Engineer: The site on Cas2, a bacterial CRISPR-associated protein, poses a mixed problem. Greasy and aromatic side chains lie beside positively charged arginines, with small residues between them. A binder has to cover the greasy part and still give the arginines polar or negative partners. We have an 88-residue helical minibinder to start from. The sequences are:

Target, Cas2: MIVVVTRDVAPRFRGFLASCMLEIGPGIYTSPTMSKGVRDRVWNVLEEWFDLLGGGSILMTWKDTESPSYQGILTLGTPPVSIVAHDGIYLTRR
Starting binder: SEIEEALKELLEAFKEMKENGESDELMLRAMALMPKIMLKLEEQFGEEEAAKRFEKFRKNLKKKIEEGPLDDDEQALFEDLFRILMAN

Analyst: On the target, F16, V38, V42, V45 and W49 make up much of the greasy surface, R12 and R41 carry the charge, and G15, A18, S19 and C20 are the small residues. The structures and the rankings here are all computed, so any binding they suggest still needs to be confirmed by experiment. The starting binder has no reliably predicted placement on Cas2, so its contacts can't be read yet. It is the current lead until something outranks it.

Engineer: Take binder position 54, in the third helix. What does the mutation F54→L do?

Analyst: It is inferior by the score, so the starting binder stays the current lead. Neither version is placed reliably, so no contact explains the result. The mutation swaps a flat aromatic ring for a smaller, branched greasy chain, and one possible reading is that the ring is worth more here.

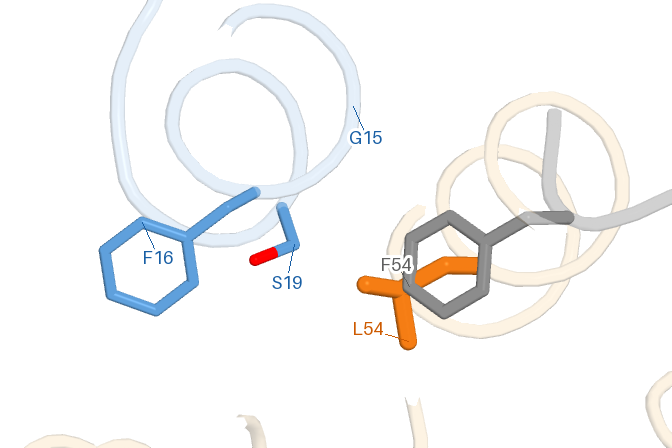
Binder mutation F54→L, with the old side chain in gray, the new one in orange and target residues G15, F16 and S19 in blue. Throughout, dashed lines are the polar contacts of just the one model drawn; the text follows the consensus of the predictions, so the two can differ.

Engineer: Next is E42→Q, in the binder's second helix. The two side chains are nearly the same size, but glutamine has no charge.

Analyst: By the score this step is inferior too, and E42 stays. There is again no dependable placement before or after. The loss of a negative charge facing a site with arginines is a plausible cause, but no contact is there to confirm it.

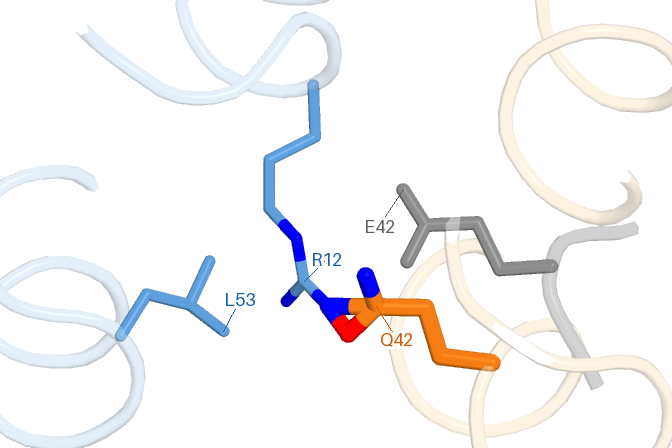
Binder mutation E42→Q, shown with target residues R12 and L53.

Engineer: Now two mutations together: D24→R in the second helix, which reverses a charge, and R58→M in the third, which removes one.

Analyst: The pair is inferior by the score, and the current lead doesn't change. The contacts can't be read on either side of the step, so they don't explain the result. Nor can the two mutations be told apart.

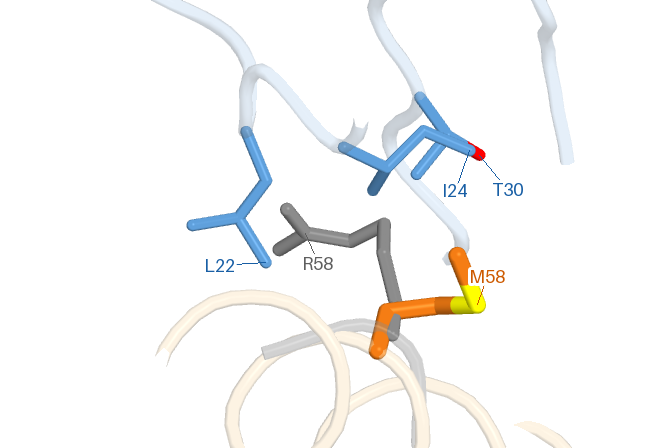
Binder mutation R58→M, with the old binder laid onto the new pose and target residues L22, I24 and T30 drawn.

Engineer: Another pair: L28→M in the second helix and A51→L in the third. One exchanges greasy chains, and the other enlarges a small residue.

Analyst: Inferior by the score, so neither is carried forward. With no trustworthy placement, the contacts give no reason, and the blame can't be assigned to either mutation.

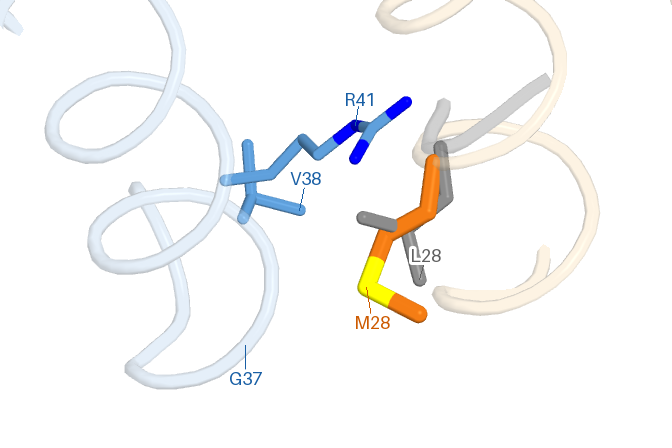
Binder mutation L28→M, shown with target residues G37, V38 and R41.

Engineer: What about A32→N, in the middle of the second helix? It puts a polar amide where there was only a methyl group.

Analyst: This one is superior by the score and becomes the current lead. The binder now has a placement that can be read, and in it N32 hydrogen-bonds to the target's R41. Alanine's side chain can't form a hydrogen bond, so the new polar partner for R41 probably helps.

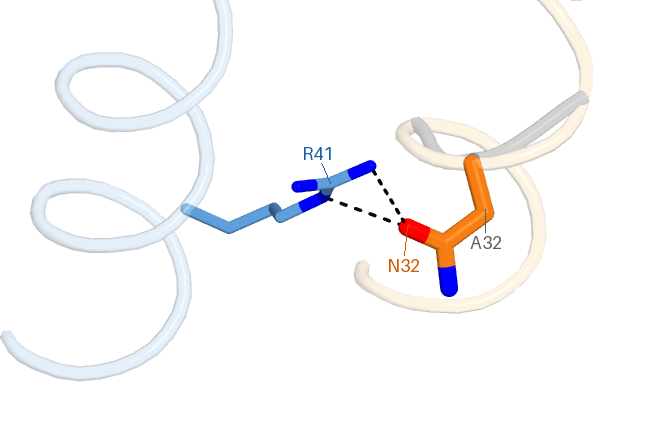
Binder mutation A32→N, shown with target residue R41.

Engineer: With that lead in hand, E42→Q can be asked again. What is E42 doing now, and what happens without its charge?

Analyst: The mutation is far inferior by the score, so the lead keeps E42. In the lead, E42 lies against the target's R12 and forms a salt bridge with it. With Q42 the reliable placement disappears. Glutamine is close in size but neutral, so the lost charge pairing is the likely reason.

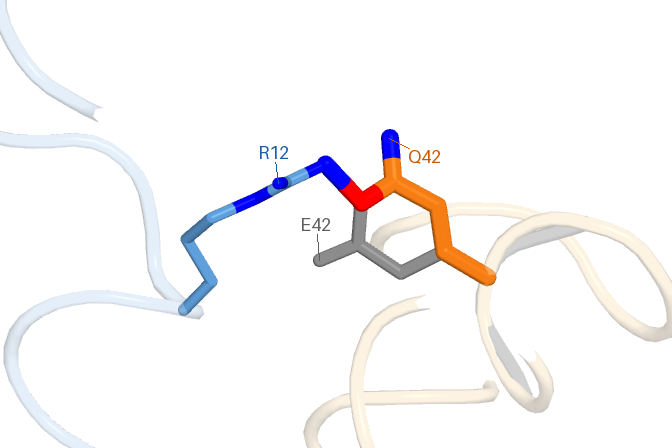
Binder mutation E42→Q, shown with target residue R12.

Engineer: Next, L28→K and P35→E together, both in the second helix. Each puts a charge where the side chain was uncharged.

Analyst: Together they are inferior by the score, and the lead is unchanged. L28 rests on the target's V38 and R41, whereas K28 touches only G37. P35 covers F16, V45 and W49. E35 gains a salt bridge with R41 but loses F16 and comes near the target's E48, which is also negative. Nearby, the binder's M31 shifts from C20 towards V38, R41 and V42. The new salt bridge seems not to repay the greasy contact given up, though the step doesn't show which mutation costs more.

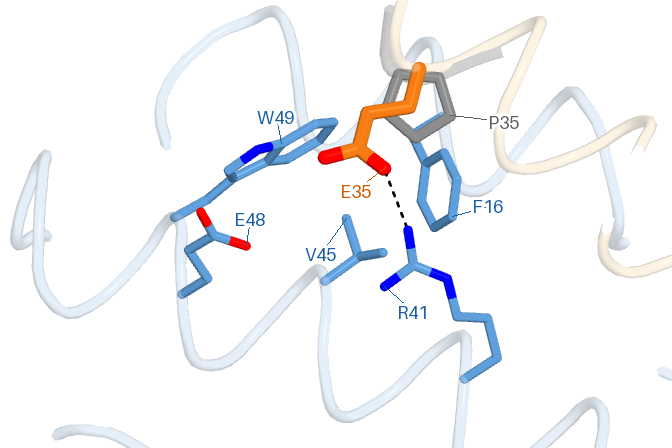
Binder mutation P35→E, shown with target residues F16, R41, V45, E48 and W49.

Engineer: Now M31→Q with N32→L, neighbours in the second helix. One turns a greasy residue polar, and the other does the reverse.

Analyst: This pair is far inferior by the score, so M31 and N32 both stay. In the lead, M31 sits against the target's F16 and C20 while N32 hydrogen-bonds to R41. The variant has no dependable placement. The swap probably mismatches both spots, with an amide facing greasy surface and a greasy chain facing an arginine, but the two effects can't be separated.

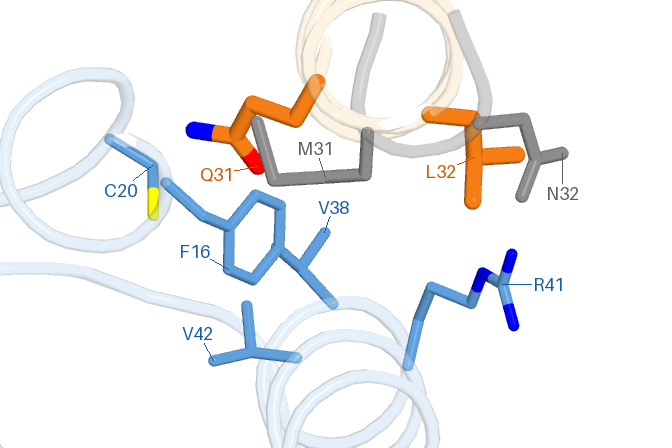
Binder mutations M31→Q and N32→L, with the variant laid onto the earlier design's pose and target residues F16, C20, V38, R41 and V42 drawn.

Engineer: Two aromatic changes next: M34→F in the second helix and F54→Y in the third.

Analyst: The pair is superior by the score and gives a new current lead carrying F34 and Y54. M34 touches only the target's S19, while F34 reaches F16 as well. Y54 keeps the contact that F54 has with G15 and S19, and adds a hydrogen bond to S19. M31 also picks up V38 and V42. More aromatic contact and a hydroxyl that finds a partner would both fit the gain, but the credit is shared.

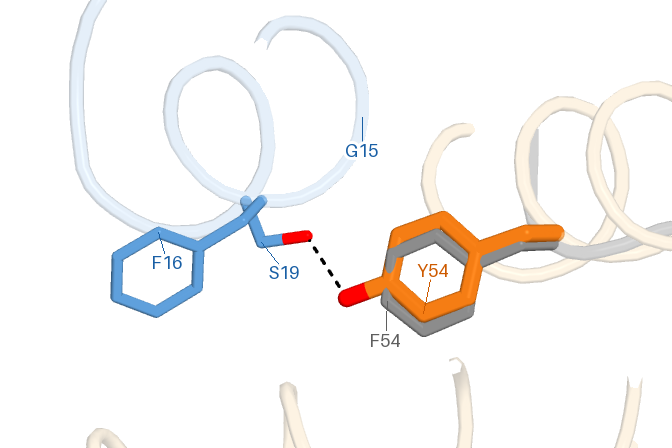
Binder mutation F54→Y, shown with target residues G15, F16 and S19.

Engineer: M38→T, also in the second helix, replaces a long, flexible greasy chain with a short one that carries a hydroxyl. How does it fare?

Analyst: It is superior by the score, and T38 joins the current lead. The contacts don't make the reason obvious. M38 touches the target's R12 and G15, and T38 keeps only R12. Elsewhere the binder's A51 gains P11, while Y54 loses its packing against S19. A shorter side chain may simply suit this spot better.

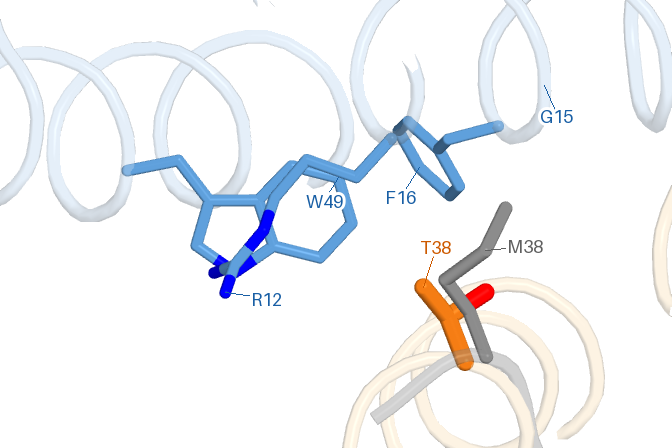
Binder mutation M38→T, shown with target residues R12, G15, F16 and W49.

Engineer: P69→A is in a loop rather than a helix. Does it matter?

Analyst: It makes no real difference by the score, so the lead keeps P69. Neither side chain has a lasting contact with Cas2, which fits a position away from the interface.

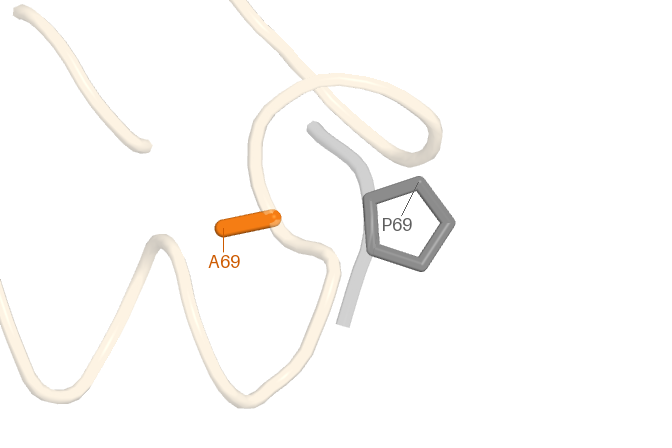
Binder mutation P69→A, with the old binder laid onto the new pose and no target residue close enough to draw.

Engineer: Back to the second helix for M31→I and P35→A together. Both make the side chain smaller, and both stay uncharged.

Analyst: They are superior by the score, and the current lead now carries I31 and A35. M31 touches the target's F16, C20, V38 and V42, and I31 keeps F16 and V42. A35 holds everything P35 held: F16, V45 and W49. Around them, the binder's M27 gains V38, and both T38 and L39 gain W49, while A51 loses P11 and R58 loses S19. Smaller greasy residues may let the helix settle better on this surface, but the step can't say which of the two matters more.

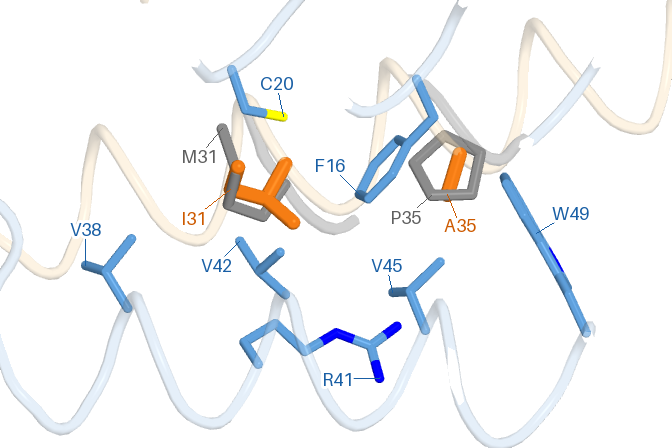
Binder mutations M31→I and P35→A, shown with target residues F16, C20, V38, R41, V42, V45 and W49.

Engineer: Consider L39→Q in the second helix with Y54→T in the third. Both residues touch Cas2 in the current lead.

Analyst: Far inferior by the score, so L39 and Y54 remain. Q39 stays against the target's W49 and even adds a hydrogen bond to it. T54, however, loses Y54's packing on G15 and S19 along with the hydrogen bond to S19. R58 regains S19, which evidently isn't enough. The missing aromatic ring is the clearest loss, though the pairing leaves some doubt.

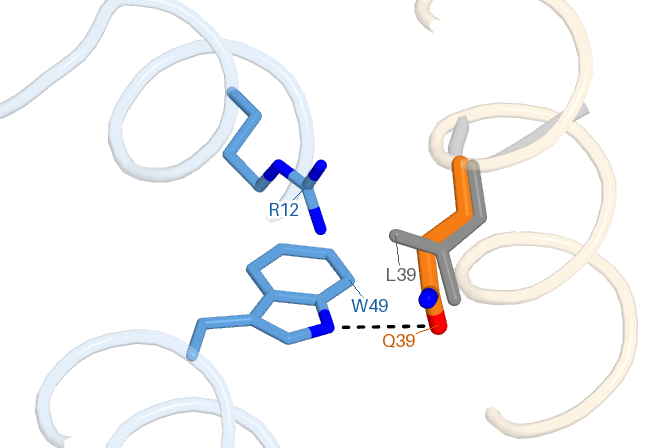
Binder mutation L39→Q, shown with target residues R12 and W49.

Engineer: L28→V on its own trims one greasy side chain to a slightly smaller one. What changes?

Analyst: Practically nothing: the two are level by the score, and the lead keeps L28. Both side chains rest on the target's V38 and R41. The likely reason is that valine is still greasy and still reaches both.

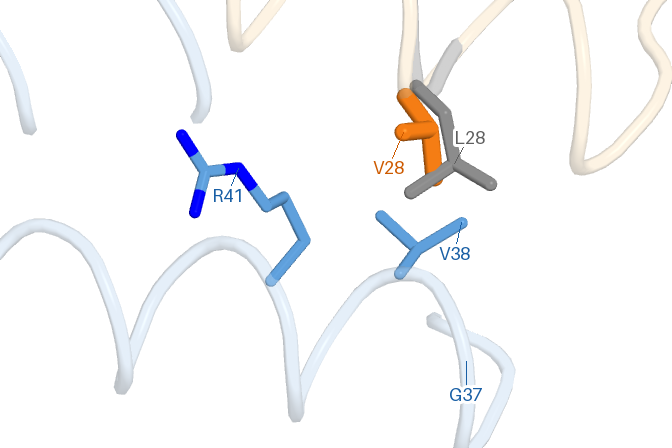
Binder mutation L28→V, shown with target residues G37, V38 and R41.

Engineer: Next come M27→S and E42→R, both in the second helix. The first shortens a greasy chain to a small polar one, and the second turns a negative charge positive.

Analyst: This step is far inferior by the score, and neither mutation is kept. The lead has M27 against the target's V38 and E42 in its salt bridge with R12. The variant has no placement to rely on. An arginine at 42 would face R12 with the same charge, which probably hurts, while the share due to M27→S stays unknown.

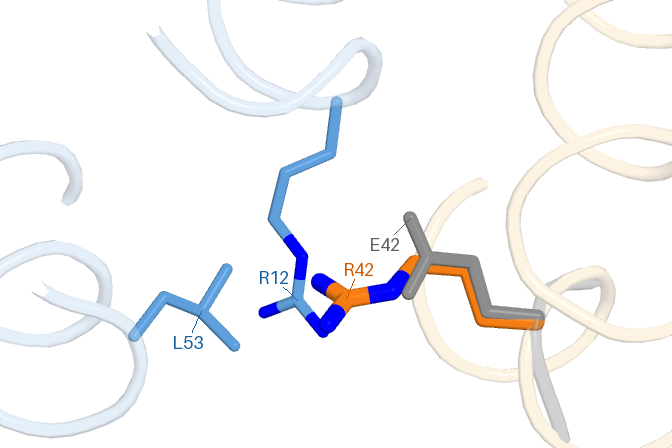
Binder mutation E42→R, with the variant laid onto the earlier design's pose and target residues R12 and L53 drawn.

Engineer: R58→M can now be asked alone. In the third helix, it trades a long charged side chain for a greasy one.

Analyst: It is inferior by the score, so R58 stays. R58 rests on the target's A18, and M58 moves to S19 instead. The binder's K62 gains a hydrogen bond to the backbone of A18, but M27 loses V38. These exchanges look nearly even, so the contacts don't fully explain the drop.

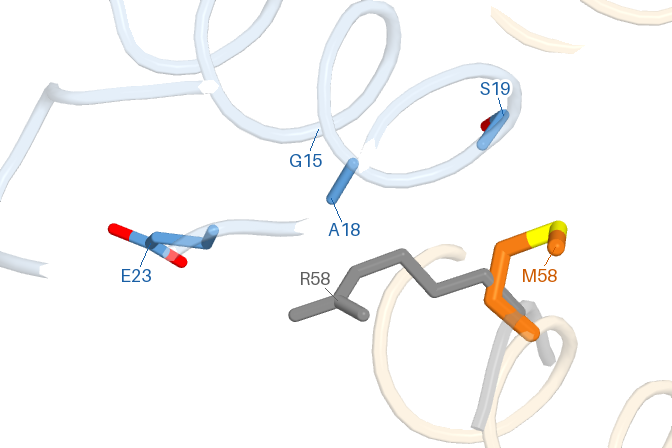
Binder mutation R58→M, shown with target residues G15, A18, S19 and E23.

Engineer: What of N32→V and Y54→I together? Each puts a branched greasy side chain in place of one that can hydrogen-bond.

Analyst: The pair is far inferior by the score, and the lead holds. N32's hydrogen bond to the target's R41 gives way to a faint contact from V32. I54 keeps nothing of Y54's packing on G15 and S19 or its hydrogen bond. R58 gains S19, but I31 loses V42, A35 loses F16 and T38 loses W49. Losing two polar contacts at once is a likely cause, with no way to divide it between the mutations.

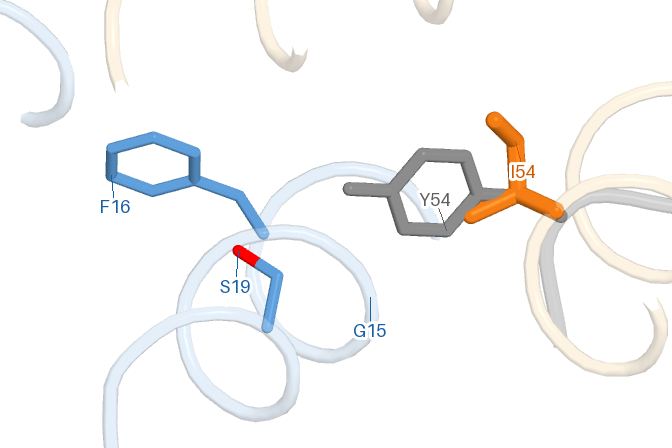
Binder mutation Y54→I, shown with target residues G15, F16 and S19.

Engineer: And L28→N with Y54→T? The first makes a greasy position polar, and the second removes a ring but keeps a hydroxyl.

Analyst: Far inferior by the score, so the lead is again unchanged. N28 keeps the target's R41 but loses V38. T54 still touches G15 but gives up S19, both the packing and the hydrogen bond. A51 gains P11 and R58 gains S19, without rescuing the design. Threonine's hydroxyl seems no substitute for tyrosine's larger, aromatic side chain, although L28→N may share the blame.

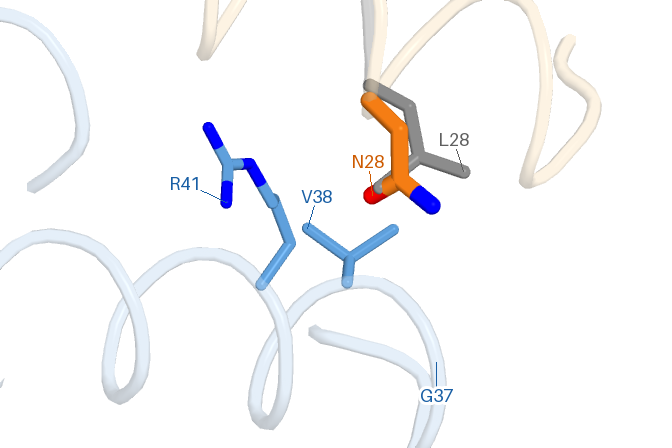
Binder mutation L28→N, shown with target residues G37, V38 and R41.

Engineer: Which design stands as the overall best?

Analyst: It is the lead set by M31→I with P35→A, which also carries A32→N, M34→F, F54→Y and M38→T. It is far superior to the starting binder by the score, and its predicted interface is a confident one.

Final binder: SEIEEALKELLEAFKEMKENGESDELMLRAINLFAKITLKLEEQFGEEEAAKRYEKFRKNLKKKIEEGPLDDDEQALFEDLFRILMAN

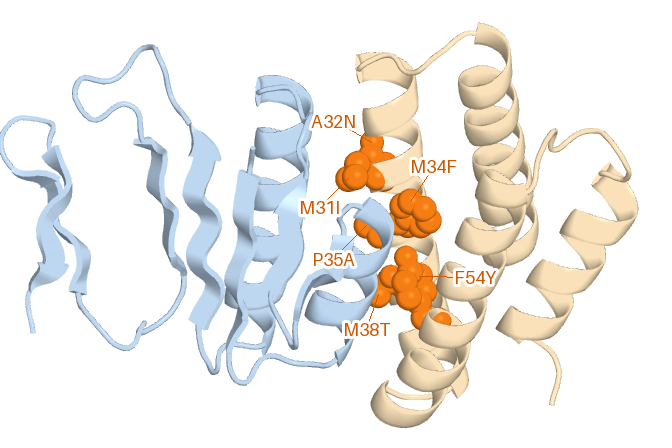
The whole final complex, with the target in pale blue, the binder in pale orange and the side chains that differ from the start as orange spheres.

Engineer: So what does this target want from a binder?

Analyst: The predictions favor a second helix that is greasy along the target's F16, V38, V42, V45 and W49 and polar or negative at its arginines. Position 42 has the clearest need: a glutamate to pair with R12, since losing the charge hurts even when the size hardly changes. Position 32 favors asparagine for its hydrogen bond to R41. Greasy replacements there do badly, though only in pairs.

Position 28 should stay greasy, and leucine and valine serve equally well. Position 31 favors a greasy residue such as isoleucine, and position 35 a small one such as alanine, though both gains come from one shared step. Phenylalanine at 34 also arrives with a partner, so its own worth is uncertain. Threonine at 38 earns its place alone, even if the contacts don't show why.

On the third helix, position 54 favors tyrosine, which covers G15 and hydrogen-bonds to S19. Leucine does worse than phenylalanine there, and every step that replaces the tyrosine with threonine or isoleucine falls far behind, always with a second mutation. R58 is better kept than changed to methionine.

What to avoid is a positive charge facing R12, a polar or charged side chain where V38 and F16 want greasy cover, and the loss of the ring at 54. A new hydrogen bond or salt bridge doesn't guarantee a gain if greasy or aromatic contact is lost in the same step.